A binder for this site on an archaeal DUF5615 domain-containing protein has to handle mixed chemistry. An exposed strand edge offers backbone hydrogen bonds, while the nonpolar side chains nearby sit among charged groups that are costly to pull out of water. Every structure here is a prediction, and every binding outcome is inferred from those structures, with nothing measured.

Target sequence: MLKFLVDECTGAKVSDALSKDGFSAEYVGRIMKGARDERVLQKALEEEKILITNDKDFGEIIYRKGKPHAGVILLRLEKDFPEDRISTIRSIIEELDRETLNQKFIVASEKGVRVRP

Starting minibinder, 92 residues: HIHIVTPEEFKAFLIAATRLALRRATDPEDRRALEEMLRELEALPGGEIDADLRRRAYRLIFRGLERGGREEAFELVADQLPDGSAAELEAQ

Modelled complex:
């Protein structure tokens, strides 16, 4: 079963929608409000959760600082209402299987979705 | 649509980032190391980059940009890391 940790900046509506879809989804703003990015990433890793975030700083943490992760979906949407985030995430989940999502850094924008090693 | 970044695309991104770092770096040792990294990347017969080479490339790229004192260039590469486009870096 896919498990998600939704970053504080991404919003509770995203985690609520994923839970309604039948996934395990927790929201940082409920369980660790105000936590620093590295702590959020560590929590996601420890619980084997895919981190969903709008914060591009996670790219720096992972690639420049070399921090491990269990998967990240970075949303880079120009039209960035909660429903746009939800629609994008649902598309990614529908088109990619668990093996492809696991431990990948995924960037989603209006230009498309890129899956990085 | 979904794009899985190919090894060749990732290599092109690292080459573009190394060239950008070289254009901005001011320290002679940083510049020499970046020139060597560029040659190593360009000499690879295929697109596969092992984890050690990847880590070393990133370290040299970010060090050259940071010590070059140009936050805008550093942020440009950092912003492109998630999206991974060589063409966008080459336009800089």

At the start, binder residues H1 to V5 pair their backbone with target V113 and V115. On the binder's third helix, Y58 meets target Y63, while F62 and E66 meet target R64. The loop after the fourth helix reaches target K56, R76, F105 and V107. Each round modifies the current lead, initially this design.

The first swap is F62L, in the third helix, and its binding outlook is likely neutral. Phenylalanine rests against target R64, whereas the smaller leucine finds no lasting partner. The binder repositions, moving its F74 from target R64 to G59 and E60 and pairing its E75 with target K56, which may offset the loss. F62 stays.

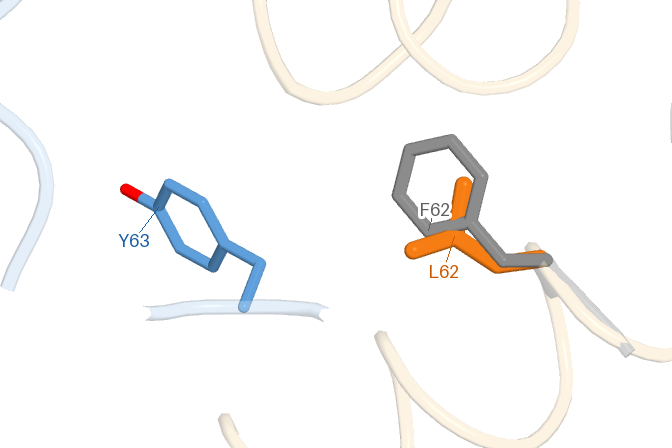
F62L near target Y63, with the old binder overlaid on the new pose, the old side chain gray, the new one orange and target residues blue. Dashes in these pictures mark polar contacts in a single prediction; the discussion ignores those that don't recur across predictions.

Carrying P82L, in the loop after the fourth helix, the binder is predicted to attach about as firmly. Proline touches target F105 and V107; leucine keeps F105 and trades V107 for K56, L74 and R76. Binder D83 loses its backbone hydrogen bond to target R114, perhaps cancelling the benefit of the wider reach. The swap is set aside.

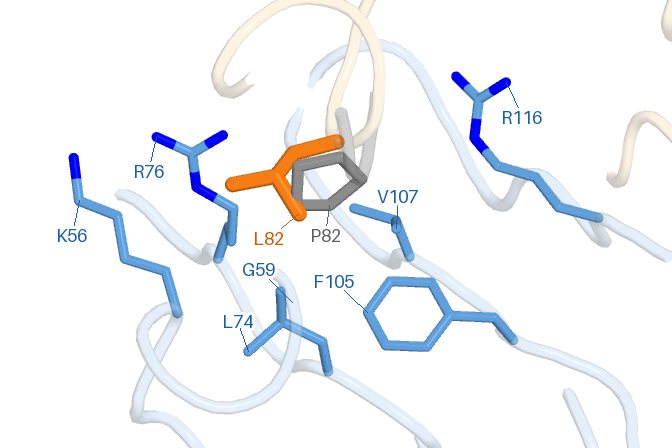
P82L among target K56, L74, R76, F105 and V107.

For the I2K variant, binding probably deteriorates. Isoleucine on the binder's first strand nestles against target E95, L96 and V113, and with lysine no reliable placement emerges. Although an acid is nearby, the position seems to need compact nonpolar bulk more than a complementary charge.

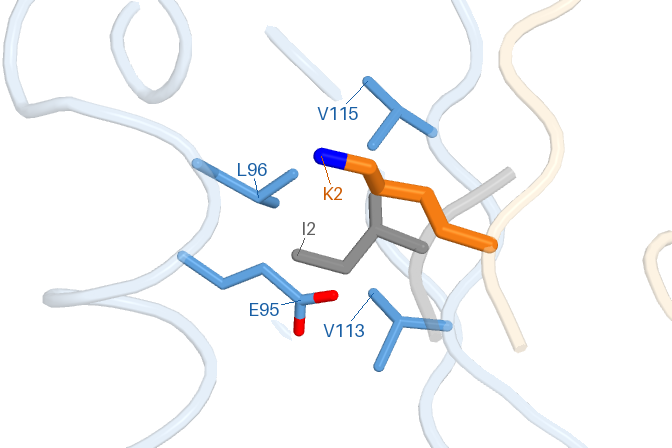
I2K beside target E95, L96, V113 and V115.

The next round combines H3M, F62W, E66D and L81Y, and the binding outlook is likely neutral. M3 preserves the strand pairing, which runs through the backbone, and D66 preserves the salt bridge to target R64. The broader W62 covers target E60 and Y63 as well as R64, but in a shifted pose Y81 gives up leucine's contacts with target Y63 and R116. Gains and losses may balance, and none of the swaps is kept.

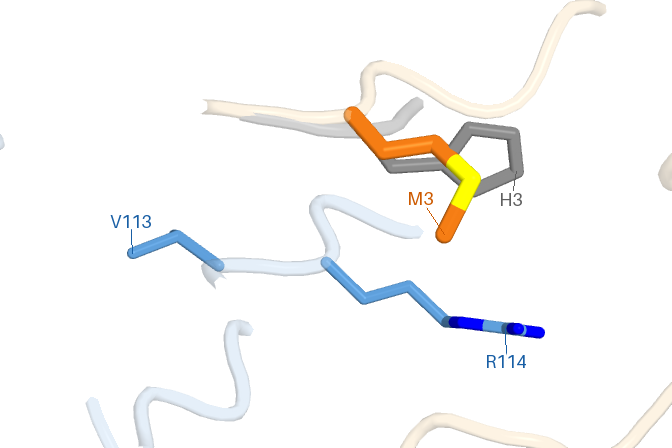
H3M beside target V113 and R114.

With D83Y in the loop, the binder is expected to hold on about equally well. Aspartate forms a salt bridge with target R76 and a backbone hydrogen bond to R114. Tyrosine instead lies against target V107 and R114 and hydrogen-bonds to S109, while binder E75 picks up target K56. This looks like an even exchange, and the current lead stands.

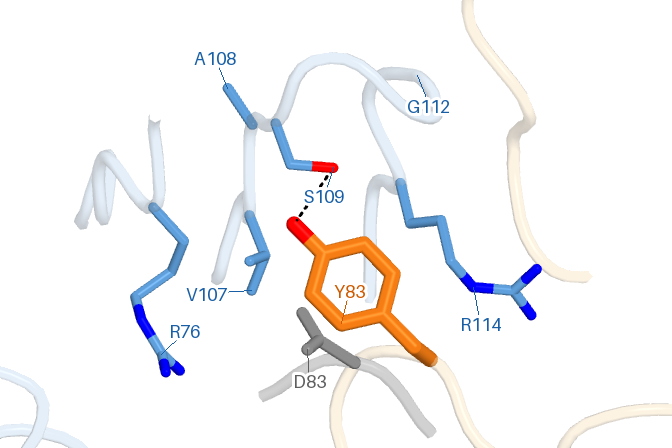
D83Y with target R76, V107, S109 and R114.

For the variant with I4A, D79N, P82E and E88D, binding probably weakens. In the current lead, I4 touches target V115, D79 pairs with target K56 and P82 sits on target F105 and V107; E88, in the fifth helix, has no regular partner. The variant cannot be placed with confidence. Reduced nonpolar packing and a lost charge pair are plausible causes, but no single swap can be blamed.

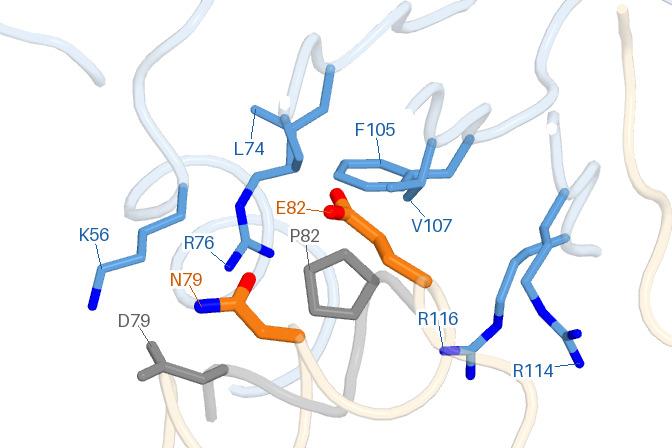
P82E and D79N overlaid on the earlier pose, near target K56, R76, F105 and V107.

The binding outlook for I2W is likely negative. Tryptophan is hydrophobic, but much larger than the isoleucine that fits against target E95, L96 and V113, and the complex has no dependable geometry. Taken with lysine, this suggests that shape matters here along with polarity.

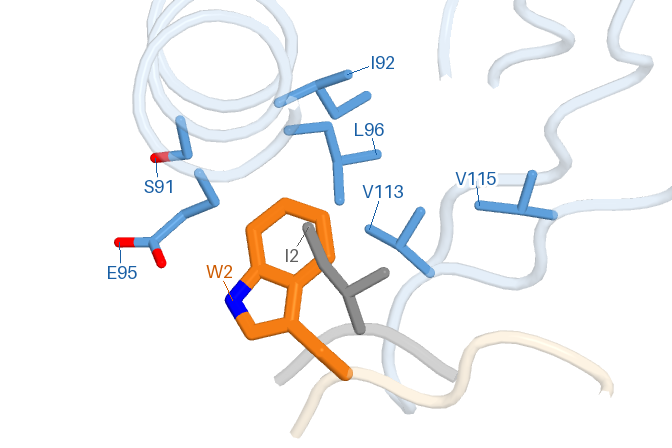
I2W near target I92, E95, L96 and V113.

Carrying D83S, the binder is predicted to attach with much the same firmness. The short, neutral serine loses the salt bridge to target R76 and only grazes V107 and R114. That bridge apparently contributes little overall, perhaps because water solvates the separated charges well. D83 is retained.

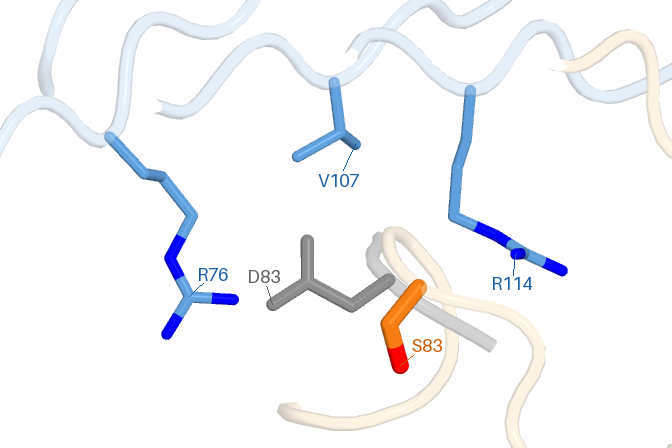
D83S beside target R76, V107 and R114.

For F10E, in the first helix, binding probably improves greatly. Phenylalanine leans on target R116, whereas glutamate just brushes P117, and binder D83 loses its backbone bond to target R114. These contacts do not explain the gain. An acid may suit the target's arginine-rich terminal strand, though no new salt bridge appears. This variant becomes the current lead.

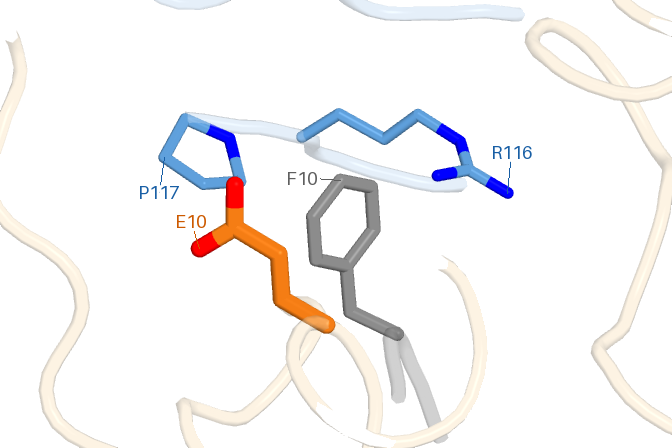
F10E near target R116 and P117.

D83N has a binding outlook that is likely neutral. In the current lead, D83 only skims target R76, V107 and R114, and asparagine keeps a faint touch on R114. As with tyrosine and serine, removing this charge seems to cost little. The swap is not carried forward.

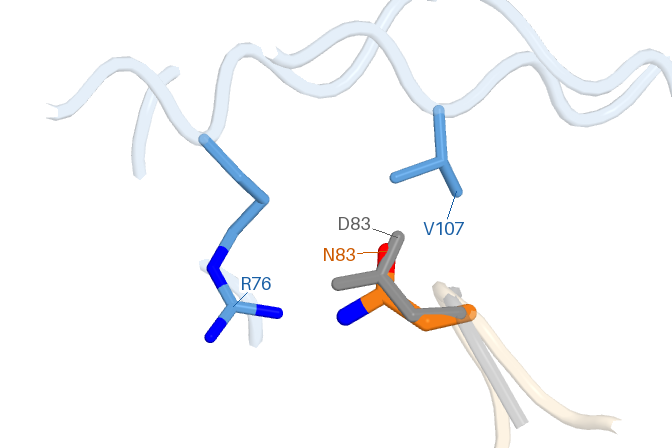
D83N near target R76 and V107.

Carrying I2L, the binder is expected to attach less firmly. Leucine still meets target L96 and V113 but no longer reaches E95. It matches isoleucine in size, so branching is the probable issue: isoleucine branches next to the backbone, which favors strand geometry and may fit this surface more closely.

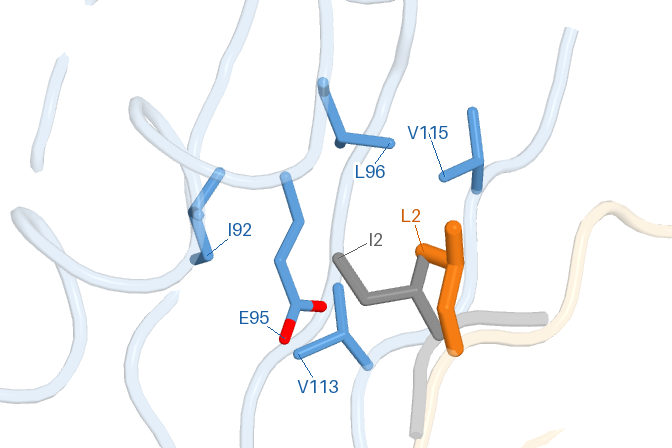
I2L against target E95, L96 and V113.

With I2H, R55Y, F62Y and P82E together, binding probably deteriorates sharply. H2 loses target E95, and Y62 keeps target R64 but loses Y63, which F62 touches in the current lead. Y55 settles on target K65 and G66, where arginine hardly reached G66, and E82 exchanges target L74 for a salt bridge with R76. Replacing I2 is a reasonable suspect given the earlier rounds, but its share is not isolated.

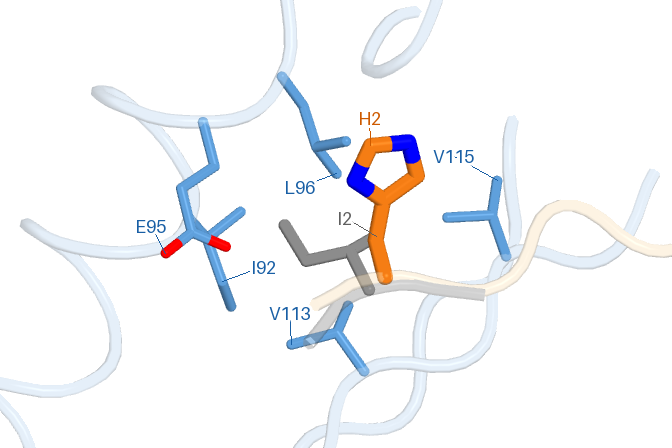
I2H among target I92, E95, L96 and V113.

For R54M, in the third helix, the binding outlook is likely negative. Arginine lies against target P117, and methionine adds R116, but the binder shifts and its strand contacts rearrange. Binder V5 gains a backbone bond to target V113 as H1 loses its own, and I2 leaves target L96. That disturbance may outweigh a new salt bridge from binder E10 to target R114.

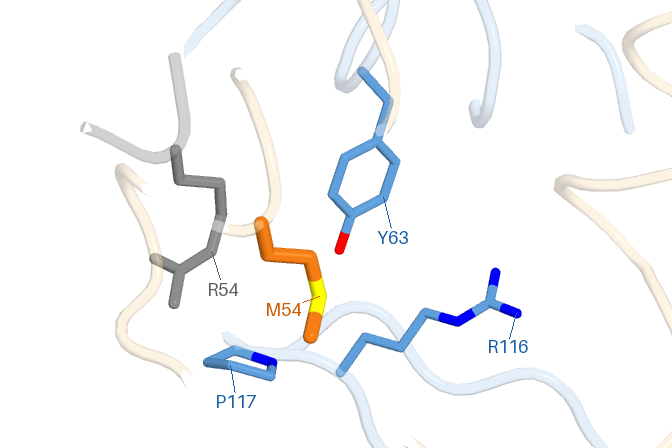
R54M with target Y63, R116 and P117.

Carrying F74I, in the fourth helix, the binder is predicted to attach more firmly. Phenylalanine spans target E60 and R64; the smaller isoleucine meets K56 and E60 in an adjusted pose. Binder R70 now forms salt bridges with target D57 and E60, although binder E66 loses its bridge to target R64. Removing the ring may let the helix settle where its charges match better. F74I joins F10E in the current lead.

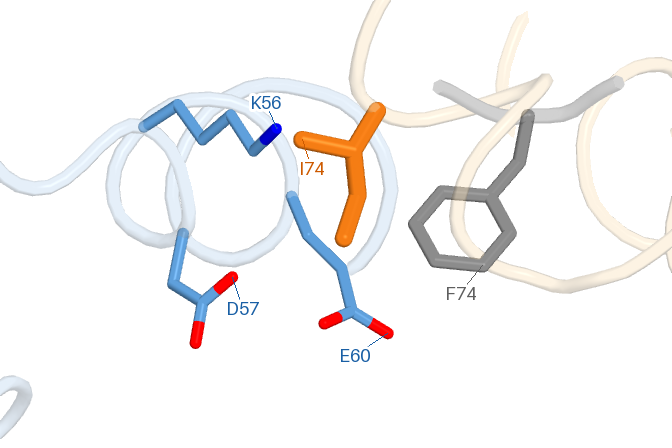
F74I near target K56, D57 and E60, with the old binder overlaid on the new pose.

For the variant with R54L, Y58E, Q80M and L81F, binding probably falls steeply. L54 trades target Y63 for R116, and E58 forfeits tyrosine's contact with target Y63 and hydrogen bond to R116. M80 cannot reproduce glutamine's hydrogen bonds to target S109 and G112, though it makes a backbone bond to R114. F81 loses even leucine's light touch on target R114, and the pose moves. Lost polar anchoring may explain the decline, but the swaps cannot be separated.

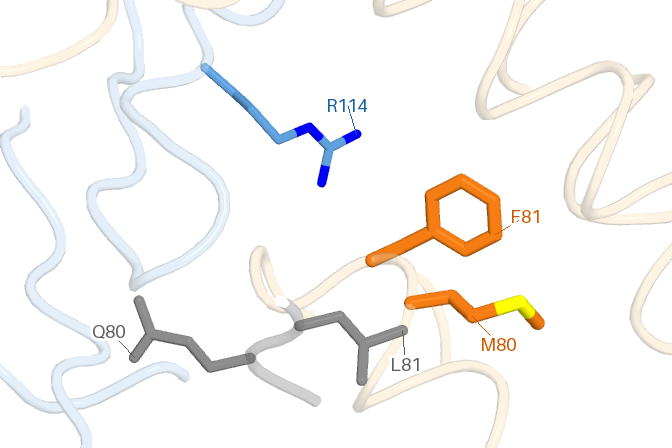
Q80M and L81F near target R114, with the old binder overlaid on the new pose.

Taken together, R55V, A78V, Q80E and L81E have a binding outlook that is likely positive. V55, like arginine before it, scarcely reaches the target. V78 keeps alanine's backbone bond to target R76 and adds packing against K56, L74, R76 and F105. In the loop, E80 replaces glutamine's hydrogen bonds with a salt bridge to target R76, while E81 turns a marginal contact into a bridge to target K111 and a backbone bond to R114. Both fuller packing and matched charges could contribute, and the whole set enters the current lead.

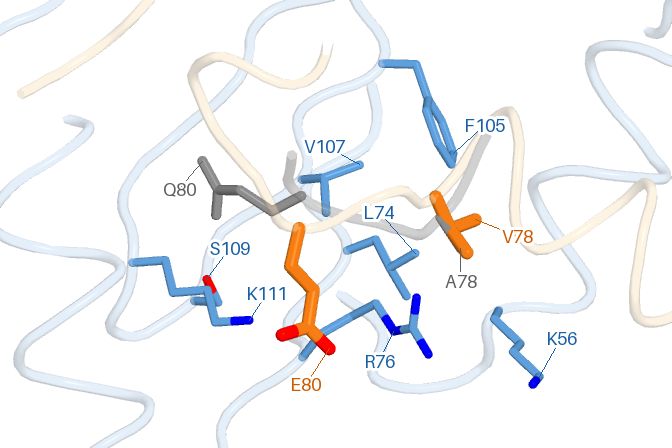
A78V and Q80E among target K56, L74, R76, F105 and S109.

Carrying I74S, E75K, E80R and G84Y, the binder is expected to attach far less firmly. S74 loses isoleucine's contact with target K56 and E60, and K75 loses glutamate's bridges to target K56 and R76. R80 gives up target R76 and puts a positive charge beside K111, while Y84 hydrogen-bonds to target R116 in place of glycine's backbone bond to R114. The binder shifts and its R70 bridges break. Reversing charges against a basic surface is a plausible cause, though the other swaps may share it.

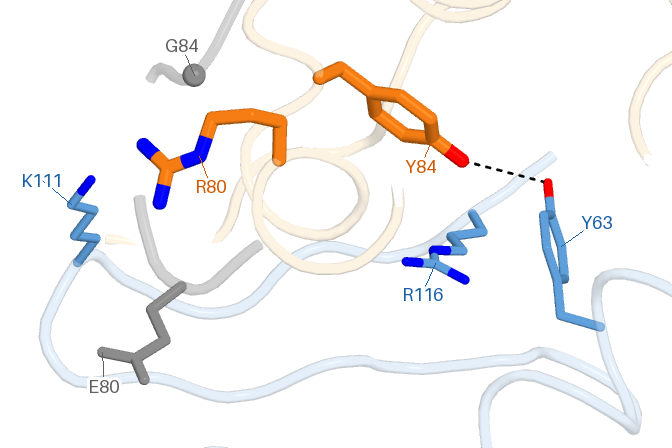
E80R and G84Y near target Y63, K111 and R116, with the old binder overlaid on the new pose.

For V5F, just past the binder's first strand, binding probably deteriorates. Valine fits along target R114, V115, R116 and P117. Phenylalanine keeps the backbone pairing with V115 but packs only against the arginines, and contacts along the binder's fourth helix rearrange. The ring may be too bulky to lie as close, and V5 stays.

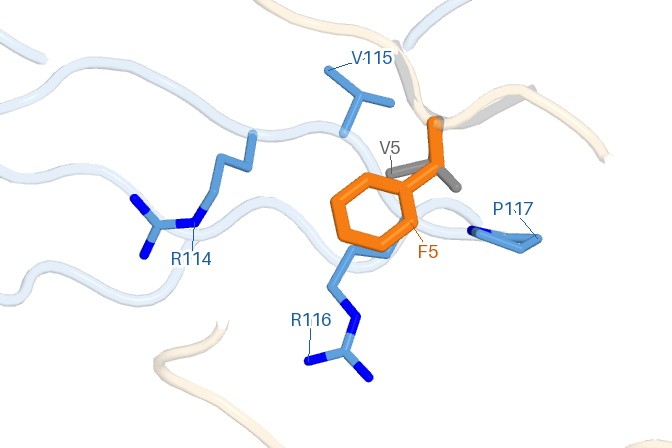
V5F along target R114, V115, R116 and P117.

The best design overall carries F10E, R55V, F74I, A78V, Q80E and L81E. Its interface is confidently modelled, and its predicted binding is far better than that of the start.

Final sequence: HIHIVTPEEEKAFLIAATRLALRRATDPEDRRALEEMLRELEALPGGEIDADLRVRAYRLIFRGLERGGREEAIELVVDEEPDGSAAELEAQ

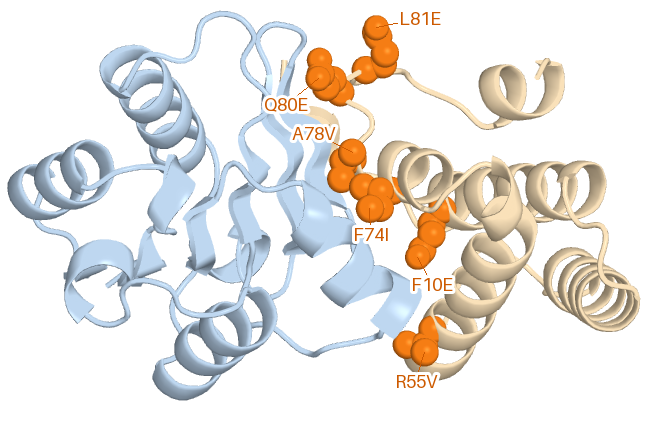
The whole final complex, with the target pale blue, the binder pale orange and side chains that differ from the start as orange spheres.

The predictions favor a binder that pairs a strand with target V113 and V115 and lines it with compact, branched, nonpolar side chains. Isoleucine at binder position 2 is preferred over lysine, tryptophan and even leucine, and valine at position 5 over phenylalanine. Near the target's C-terminus, glutamate fares much better than phenylalanine at position 10, and arginine better than methionine at position 54.

Along the fourth helix and its loop, the favored pattern is modest hydrophobic bulk surrounded by complementary charge. Binder I74 sits against target K56 and E60, V78 covers target L74 and F105, and R70 faces target D57 and E60. Acids at binder positions 75, 80 and 81 meet target K56, R76 and K111, while Y58 on the third helix holds target Y63 and R116. Of these, only position 74 is tested alone. Binder positions 62, 82 and 83 tolerate the single swaps tried without gaining from them. The changes to avoid are reshaping the strand's nonpolar side chains and, on the evidence of combined swaps, stripping away Y58 or aiming positive charge at the target's basic patch.